# Reading a nanobody interface, mutation by mutation

The target, a bacterial anti-sigma factor antagonist: MQASILNEAGKAVIKLVGRFDFNTHREFRGSYEPLVSDTSVRSVVVDFSGVDYLDSSALGMLLMLRDKLGGANKEVALTGVRGNVKQVLDIANFGKLFQIS

The starting nanobody: EVQLVESGGRLVRTGGSLRLSCAASGFTFSRSFMGWFRQAPGKEREVVAAIDGILGLTWHADFVKGRFTISRDNAKNTVYLQMNSLKPEDTAVYYCAAVDWGPLGYESLLRYWGQGTQVTVSS

Backbone model:
Amino acid sequence: MQASILNEAGKAVIKLVGRFDFNTHREFRGSYEPLVSDTSVRSVVVDFSGVDYLDSSALGMLLMLRDKLGGANKEVALTGVRGNVKQVLDIANFGKLFQIS
Amino acid sequence: EVQLVESGGRLVRTGGSLRLSCAASGFTFSRSFMGWFRQAPGKEREVVAAIDGILGLTWHADFVKGRFTISRDNAKNTVYLQMNSLKPEDTAVYYCAAVDWGPLGYESLLRYWGQGTQVTVSS
Repeated sequence: MQASILNEAGKAVIKLVGRFDFNTHREFRGSYEPLVSDTSVRSVVVDFSGVDYLDSSALGMLLMLRDKLGGANKEVALTGVRGNVKQVLDIANFGKLFQIS
Repeated sequence: EVQLVESGGRLVRTGGSLRLSCAASGFTFSRSFMGWFRQAPGKEREVVAAIDGILGLTWHADFVKGRFTISRDNAKNTVYLQMNSLKPEDTAVYYCAAVDWGPLGYESLLRYWGQGTQVTVSS
């Protein structure tokens, strides 16, 4: 998996490409952890448009991201959610925890 | 056949502690995403805590942080909810839930629920 970050006017977009699974934990954490303390960032969007697979740990990693950014009073949303990714997030009931589009 | 069986719910006083257990069978427990939900009378079911199967990452809702702890024992196919400093507003039926990737991957992605265990916290 590759994670890239674009920060535009207080909105940071984390674009994920490939498989989002247990092997990607350090790369995913490295993508959002600097944003937690970045006072210029008010909201974070995780873009799934390039993701073709999620496992159980991916769901856990998303919850950790929500906790960390929410604790820093920042908004979090998920975008590019479709196909198999949408199916996983829907069955796990993540729409109650994230704004998903 | 998949089964999730909750146990441990009972009447306790405010400030008390309980440990709930959820015994799982019929799916690959060690890779599943597990959670505890609760539903009070007249309220919608809400997520309390969750734990992933592979890395063991945990999450707890803000209204229970510092008081409740989710954990899992893959050798016993069991997930736990340790509940401390209980309050009357914690009174609810507590449900165990699992998300499982079946043998065919996304084509057999399923969510399972237990029957629930009643927790009642008195003043």

The site is mostly helical. Target residues Leu59, Leu63, Met64, Val88, Ile91 and Phe94 offer a nonpolar surface, joined by Phe22, His25 and a stretch from Asp52 to Ser57 that runs from a loop into a helix. The nanobody meets this site with all three binding loops, CDR1, CDR2 and CDR3. Numbering is sequential along each chain and follows no antibody scheme.

Nothing here is measured in a lab: every structure and every outcome is a computer prediction. Each step mutates the parent, meaning the best design so far, and only a variant that ranks better replaces it.

## 1. I54N + W101N

Q: What happens when binder Ile54 and Trp101 both become asparagine?

A: The variant ranks worse. In the parent, Ile54 rests against target Phe22 and Asp55, while Trp101 covers target Asp55, Ser56 and Val88 and hydrogen-bonds to the backbone of target Leu54. The variant cannot be placed reliably. Small amides probably replace too little nonpolar surface, though either mutation could be responsible.

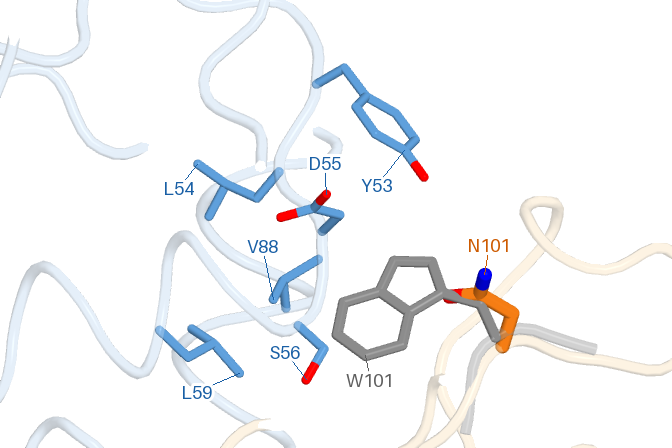
W101N is laid onto the parent's pose near target Leu54, Ser56 and Val88, with the old side chain gray, the new one orange and the target's residues blue. Each close-up shows one of several predicted models, with close polar atoms joined by dashes; some don't hold up in repeat predictions, and the text doesn't count them.

## 2. G53A + L57S + W101L

Q: How does leucine fare at binder position 101, alongside alanine at 53 and serine at 57?

A: Together they are predicted to be harmful, and the pose becomes uncertain. The parent's Gly53 makes a backbone hydrogen bond to target Ser56, and its Leu57 lies across target Gly60, Met61 and Met64. With three contact points altered, the cost cannot be assigned to one.

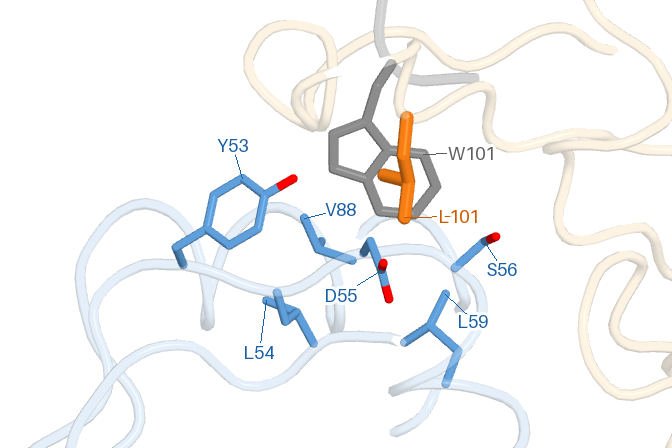
W101L is shown among target Leu54, Asp55, Ser56 and Val88.

## 3. L55G

Q: What follows from removing the side chain of binder Leu55 in CDR2?

A: The design ranks far worse. Leucine sits against target Phe22, His25 and Ser57, and without it no dependable pose emerges. Glycine presumably leaves that space empty and may also loosen the loop.

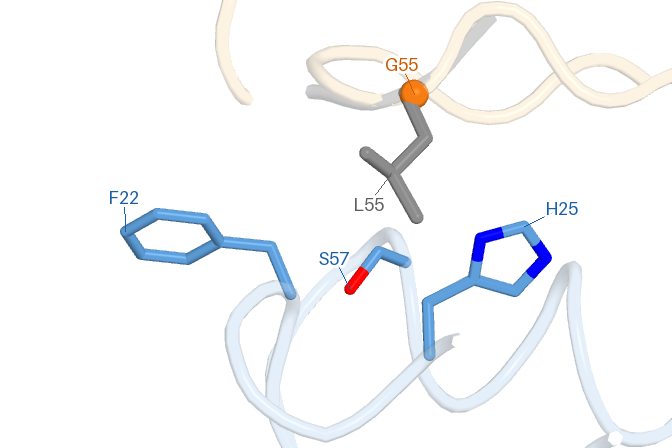
L55G is overlaid on the parent's pose beside target Phe22, His25 and Ser57.

## 4. F33Q + I54Y + R111L

Q: What if each binding loop takes one mutation?

A: This set is predicted to be very harmful, leaving the binder's placement unclear. It removes the ring of binder Phe33 from target Leu59, Leu63 and Phe94, enlarges the residue facing target Phe22, and gives up the hydrogen bond from binder Arg111 to the backbone of target Ile91. Polar glutamine facing a greasy patch is one plausible cause.

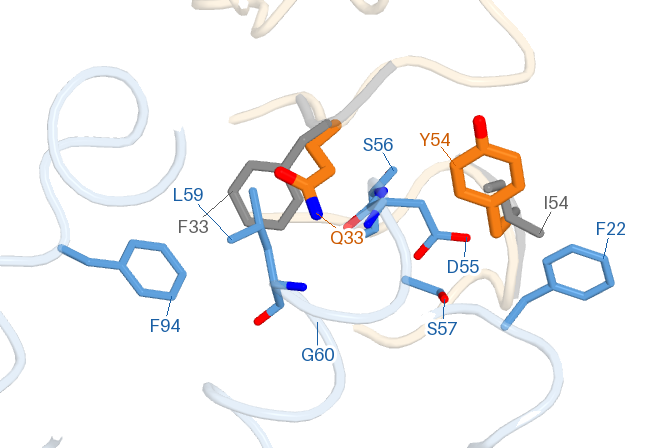
F33Q + I54Y is laid onto the parent's pose near target Phe22, Leu59 and Phe94.

## 5. D52Y + L109S

Q: Suppose binder Asp52 grows into tyrosine while Leu109 shrinks to serine?

A: The result ranks far worse. The aspartate fits against target Ser56 and Ser57, and the leucine against target Gln87, Val88 and Ile91. Tyrosine may crowd the first spot and serine underfill the second, but there is no trustworthy pose to check.

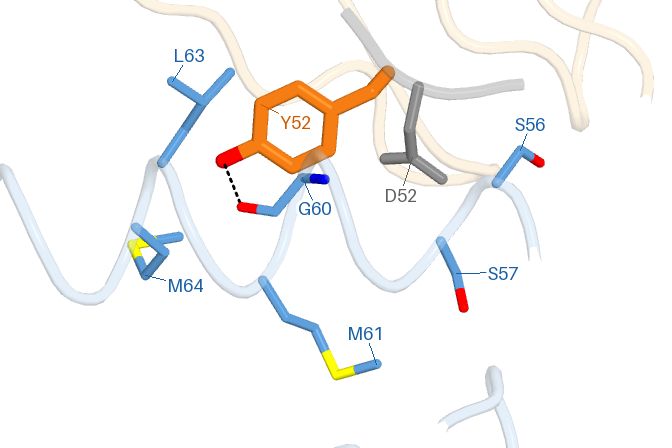
D52Y appears with target Ser56, Ser57, Gly60 and Met61.

## 6. Y106D

Q: How does aspartate compare with tyrosine at position 106 in CDR3?

A: It ranks far worse, with no settled pose. The parent's tyrosine touches target Tyr53, Asn84 and Val88 and hydrogen-bonds to the backbone of target Leu54. A short, charged side chain probably cannot span that surface and is costly to pull away from water.

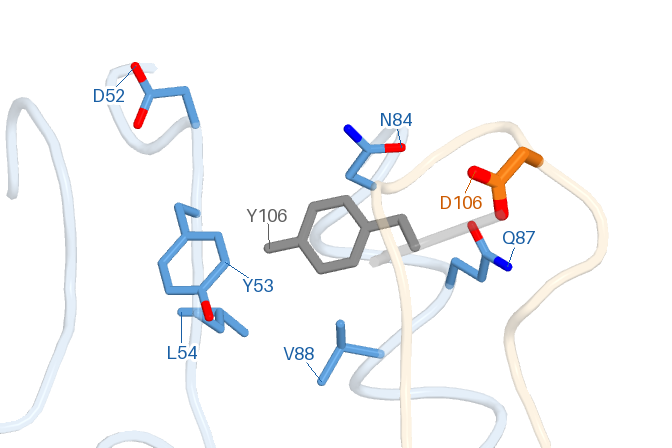
Y106D is superimposed on the parent's pose near target Tyr53, Asn84 and Val88.

## 7. L109V + R111G

Q: What comes of shortening two side chains late in CDR3?

A: The variant ranks better and becomes the parent. Binder Val109 keeps target Val88 and Ile91 but lets go of Gln87, while binder Gly111 only grazes Ile91. Elsewhere, binder Phe37 reaches target Asn93, and Trp101 gains packing against target Tyr53 and Leu54. The side-chain hydrogen bonds of binder Arg111 and Tyr106 are lost. The loop may be settling differently, though neither mutation can claim the gain alone.

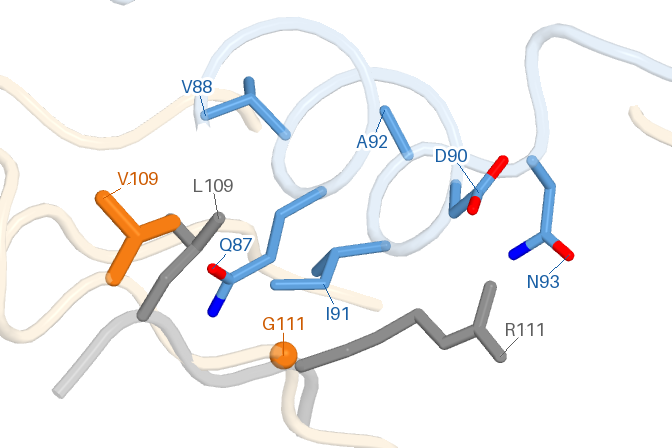
L109V + R111G is shown beside target Gln87, Val88 and Ile91.

## 8. F33L + W101F

Q: And if binder Phe33 becomes leucine while Trp101 becomes phenylalanine?

A: The pair is predicted to be harmless, ranking about level, so the parent stays. Leu33 retains only target Leu59. Phe101 keeps most of tryptophan's packing without its hydrogen bond, and binder Tyr106 picks up target Asp52 and Val85. Both mutations may be neutral, or a loss and a gain may cancel.

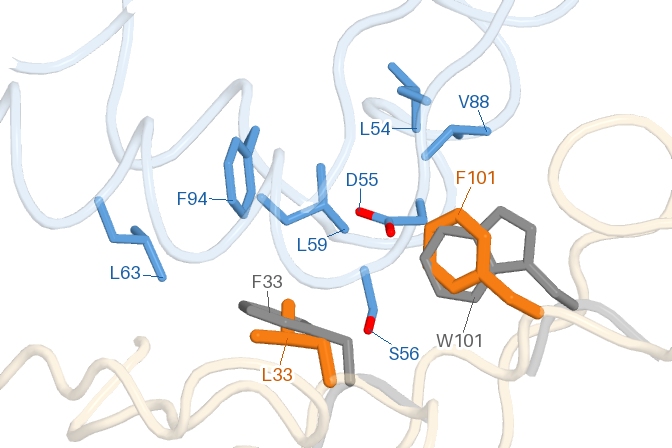
F33L + W101F is drawn with target Leu59, Leu63, Val88 and Phe94.

## 9. F33L + G111L

Q: What does F33L do with a different partner, leucine at binder position 111?

A: This pairing ranks far worse and yields no reliable pose. The parent's Phe33 touches target Ser56, Leu59, Leu63 and Phe94, whereas its Gly111 hardly reaches the target. Leucine at 111 may disturb CDR3, or F33L may carry a cost that W101F masks in step 8.

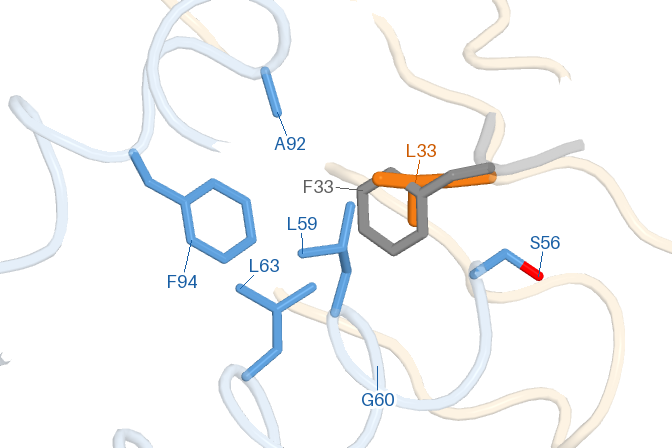
F33L is seen against target Leu59, Leu63 and Phe94.

## 10. L55Q

Q: What does glutamine do in place of binder Leu55?

A: It is predicted to be harmful. Gln55 still touches target Phe22 and forms a hydrogen bond to target Ser57, but leaves His25. Binder Leu57 also slips off target Gly60. The new bond apparently does not repay the lost packing.

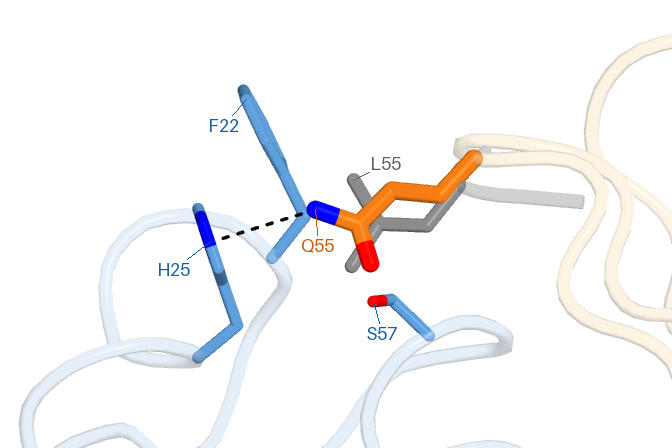
L55Q is shown with target Phe22, His25 and Ser57.

## 11. T58A

Q: What happens when Thr58 in CDR2 is trimmed to alanine?

A: The design ranks far better and is carried forward. Threonine has no steady contact with the target, and alanine merely brushes target Met64, against which neighbouring binder Trp59 now packs. Alanine may let this segment sit more comfortably, but the contacts do not explain so large a gain.

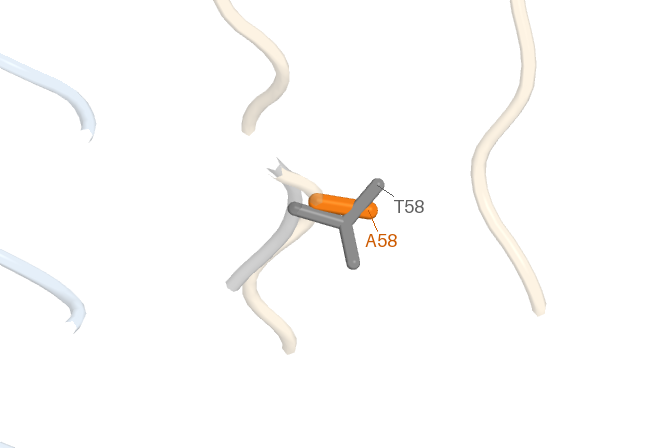
T58A is shown with no target residue close enough to draw.

## 12. S32M + L55I

Q: How do methionine at binder position 32 and isoleucine at 55 fare together?

A: They rank far worse, and the pose is uncertain. The parent's Ser32 bonds through its backbone to target Ser56, and its Leu55 now reaches target Met61 as well as Phe22, His25 and Ser57. Isoleucine branches closer to the backbone and may fit poorly, or methionine may crowd CDR1.

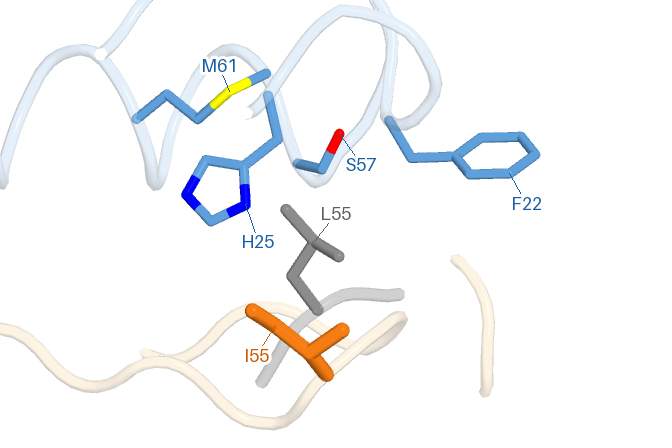
L55I is laid onto the parent's pose among target Phe22, His25, Ser57 and Met61.

## 13. F33Q + W101H

Q: What if binder Phe33 becomes glutamine and Trp101 becomes histidine?

A: The combination is predicted to be very harmful, with no convincing placement. Both original rings touch target Leu59, and between them they cover target Leu63, Val88 and Phe94. More polar replacements probably suit that surface badly, though their effects cannot be separated.

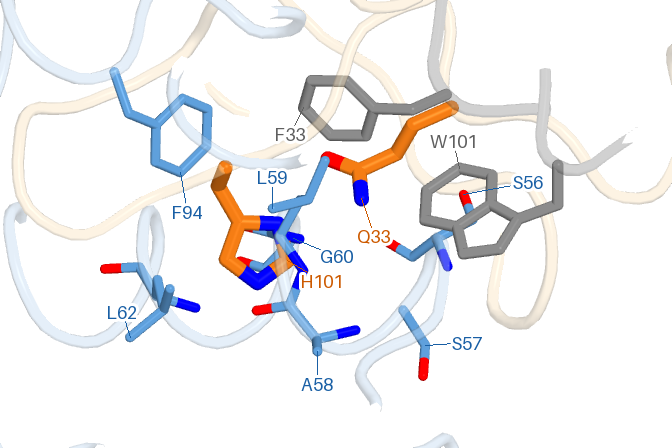
F33Q + W101H is overlaid on the parent's pose near target Ser56, Leu59 and Phe94.

## 14. F33L + L57G + G111I

Q: Where does F33L land when joined by glycine at binder position 57 and isoleucine at 111?

A: It ranks far worse, and no clear pose forms. The variant gives up the ring facing target Phe94, the side chain covering target Gly60, and a flexible glycine in CDR3. Any of these could contribute.

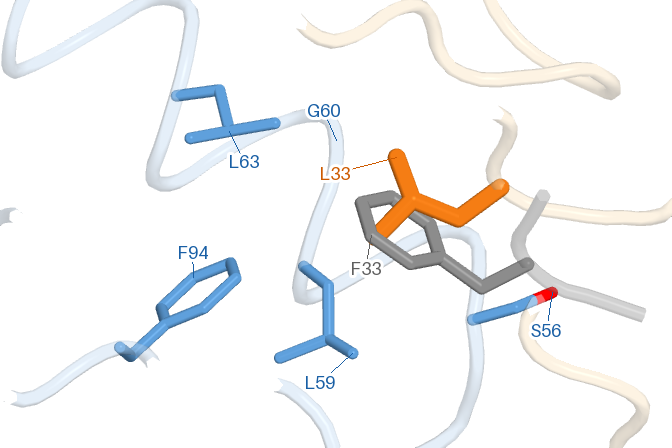
F33L appears beside target Leu59, Gly60, Leu63 and Phe94.

## 15. L57K

Q: What is the effect of changing only binder Leu57, to lysine?

A: The mutation is predicted to be very harmful. Leucine lies over target Gly60, whose lack of a side chain leaves room beside Met61 and Met64. The variant's placement is doubtful, but a charge probably sits badly on this nonpolar stretch of helix.

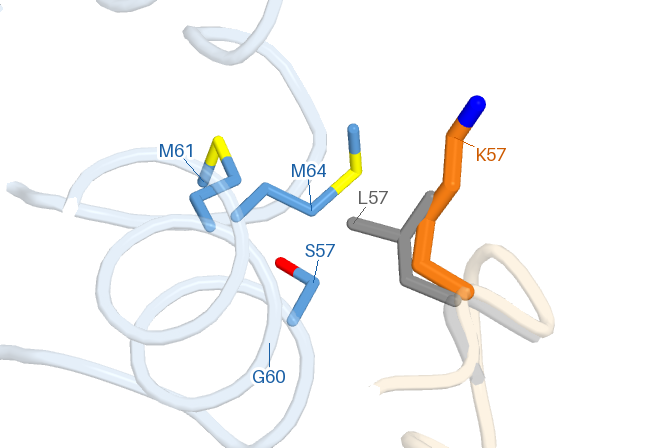
L57K is drawn with target Gly60, Met61 and Met64.

## 16. R31N + W101F + Y106F

Q: Suppose binder Trp101 and Tyr106 both become phenylalanine, and Arg31 becomes asparagine?

A: The variant ranks better and takes over as parent. Tyr106 at this point packs only against target Tyr53, whereas Phe106 also reaches target Asp52, Leu54, Asn84, Val85 and Val88. Phe101 preserves most of tryptophan's packing. Asn31 makes a backbone hydrogen bond to target Ser56, as those from binder Ser32 and Gly53 disappear. Shedding the hydroxyl may let ring 106 seat more closely, but no variant isolates that change.

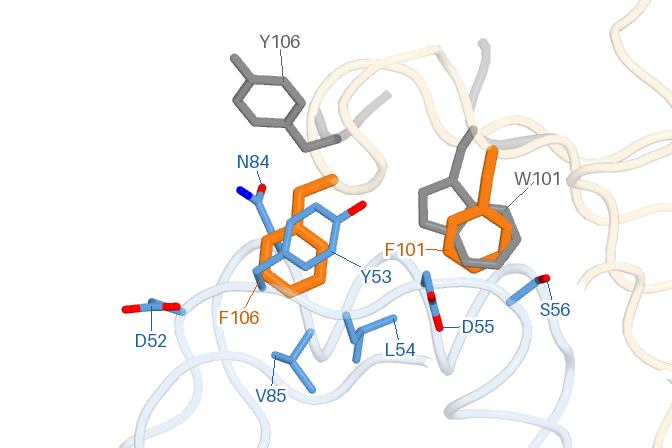
W101F + Y106F is shown among target Tyr53, Leu54, Asn84 and Val85.

## 17. L55V

Q: How does valine compare with leucine at binder position 55?

A: Valine ranks far worse. It only skims target Phe22 and Ser57 and misses His25 and Met61, while binder Trp59 loses its hydrogen bond to target Asp67. Being nonpolar seems insufficient here without leucine's reach and shape.

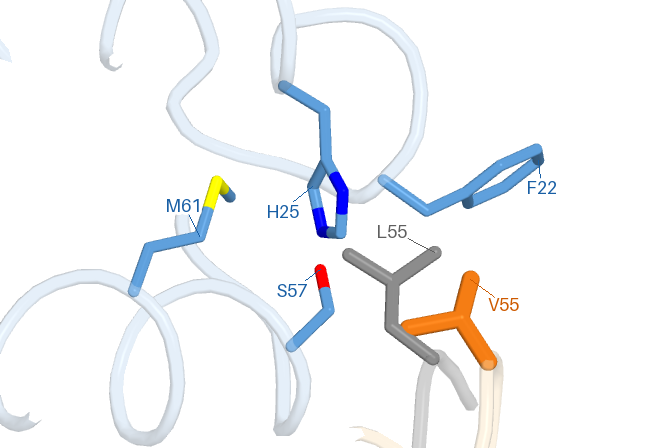
L55V is seen with target Phe22, His25, Ser57 and Met61.

## 18. F33M

Q: What about methionine in place of binder Phe33?

A: It ranks worse. Met33 holds target Leu59 but loses Leu63 and Phe94, and the backbone bond from binder Asn31 to target Ser56 also goes. A flexible chain probably bridges this patch less well than a broad, rigid ring.

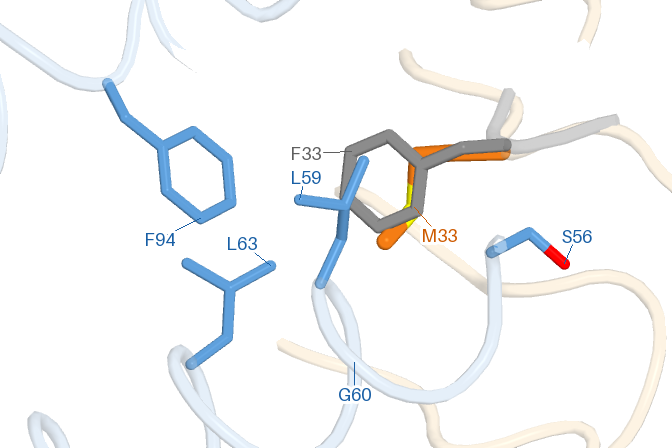
F33M is shown near target Leu59, Leu63 and Phe94.

## 19. I54H + L55N + L110F

Q: What follows from histidine and asparagine at binder positions 54 and 55, with phenylalanine at 110?

A: The trio ranks far worse. His54 keeps target Phe22 but loses Asp55, Asn55 scarcely reaches target Phe22 and Ser57, and binder Leu57 leaves target Met61. Position 110 only brushes target Ile91 either way, so the thinner CDR2 packing is the likelier cause.

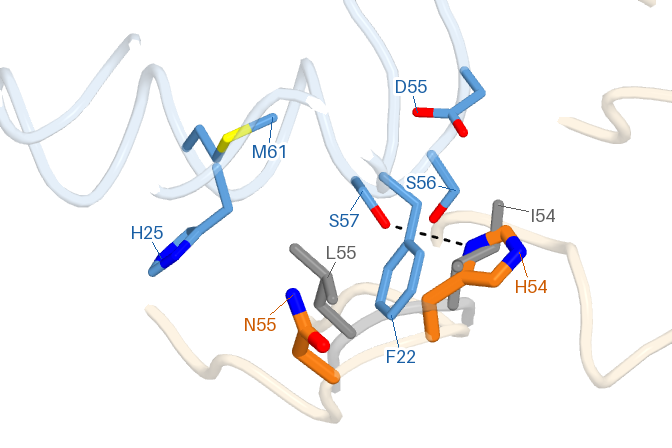
I54H + L55N is drawn with target Phe22, His25, Asp55 and Ser57.

## What this target wants from a binder

The best design comes from step 16. It carries R31N + T58A + W101F + Y106F + L109V + R111G, ranks far better than the start, and has a confidently predicted interface.

Its sequence: EVQLVESGGRLVRTGGSLRLSCAASGFTFSNSFMGWFRQAPGKEREVVAAIDGILGLAWHADFVKGRFTISRDNAKNTVYLQMNSLKPEDTAVYYCAAVDFGPLGFESVLGYWGQGTQVTVSS

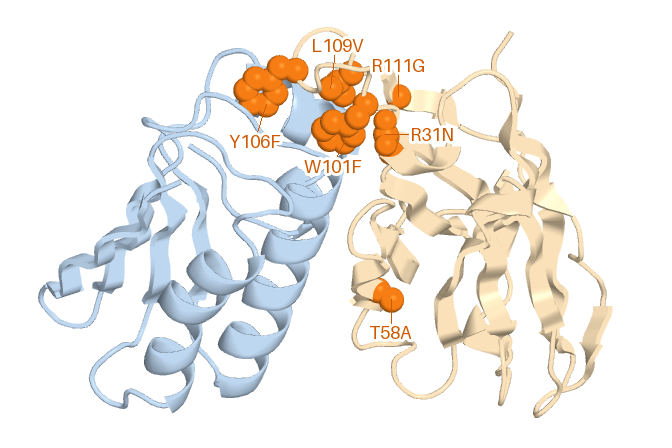
The final complex shows the target in pale blue and the binder in pale orange, with side chains that differ from the start as orange spheres.

The predictions favor well-fitted nonpolar side chains across the site. In CDR2, they prefer Leu55 against target Phe22, His25, Ser57 and Met61, since glycine, valine and glutamine each rank lower. Binder Leu57 suits the surface around target Gly60 far better than lysine does. Beside it, alanine is strongly preferred to threonine at 58, despite hardly touching the target.

Aromatic rings carry much of the remaining modelled interface. Binder Phe33 spans target Leu59, Leu63 and Phe94, while binder Phe101 and Phe106 cover the region around target Leu54 and Val88 without needing side-chain hydrogen bonds. Binder Trp59, which is never varied, lies against target Leu63, Met64 and Leu97. Near target Ile91, binder Val109 and Gly111 are favored as a pair.

The predictions argue against lysine at binder position 57, aspartate at 106, shorter or polar residues at 55, and giving up the ring at 33. On this surface, preserving close packing appears to matter more than adding a hydrogen bond.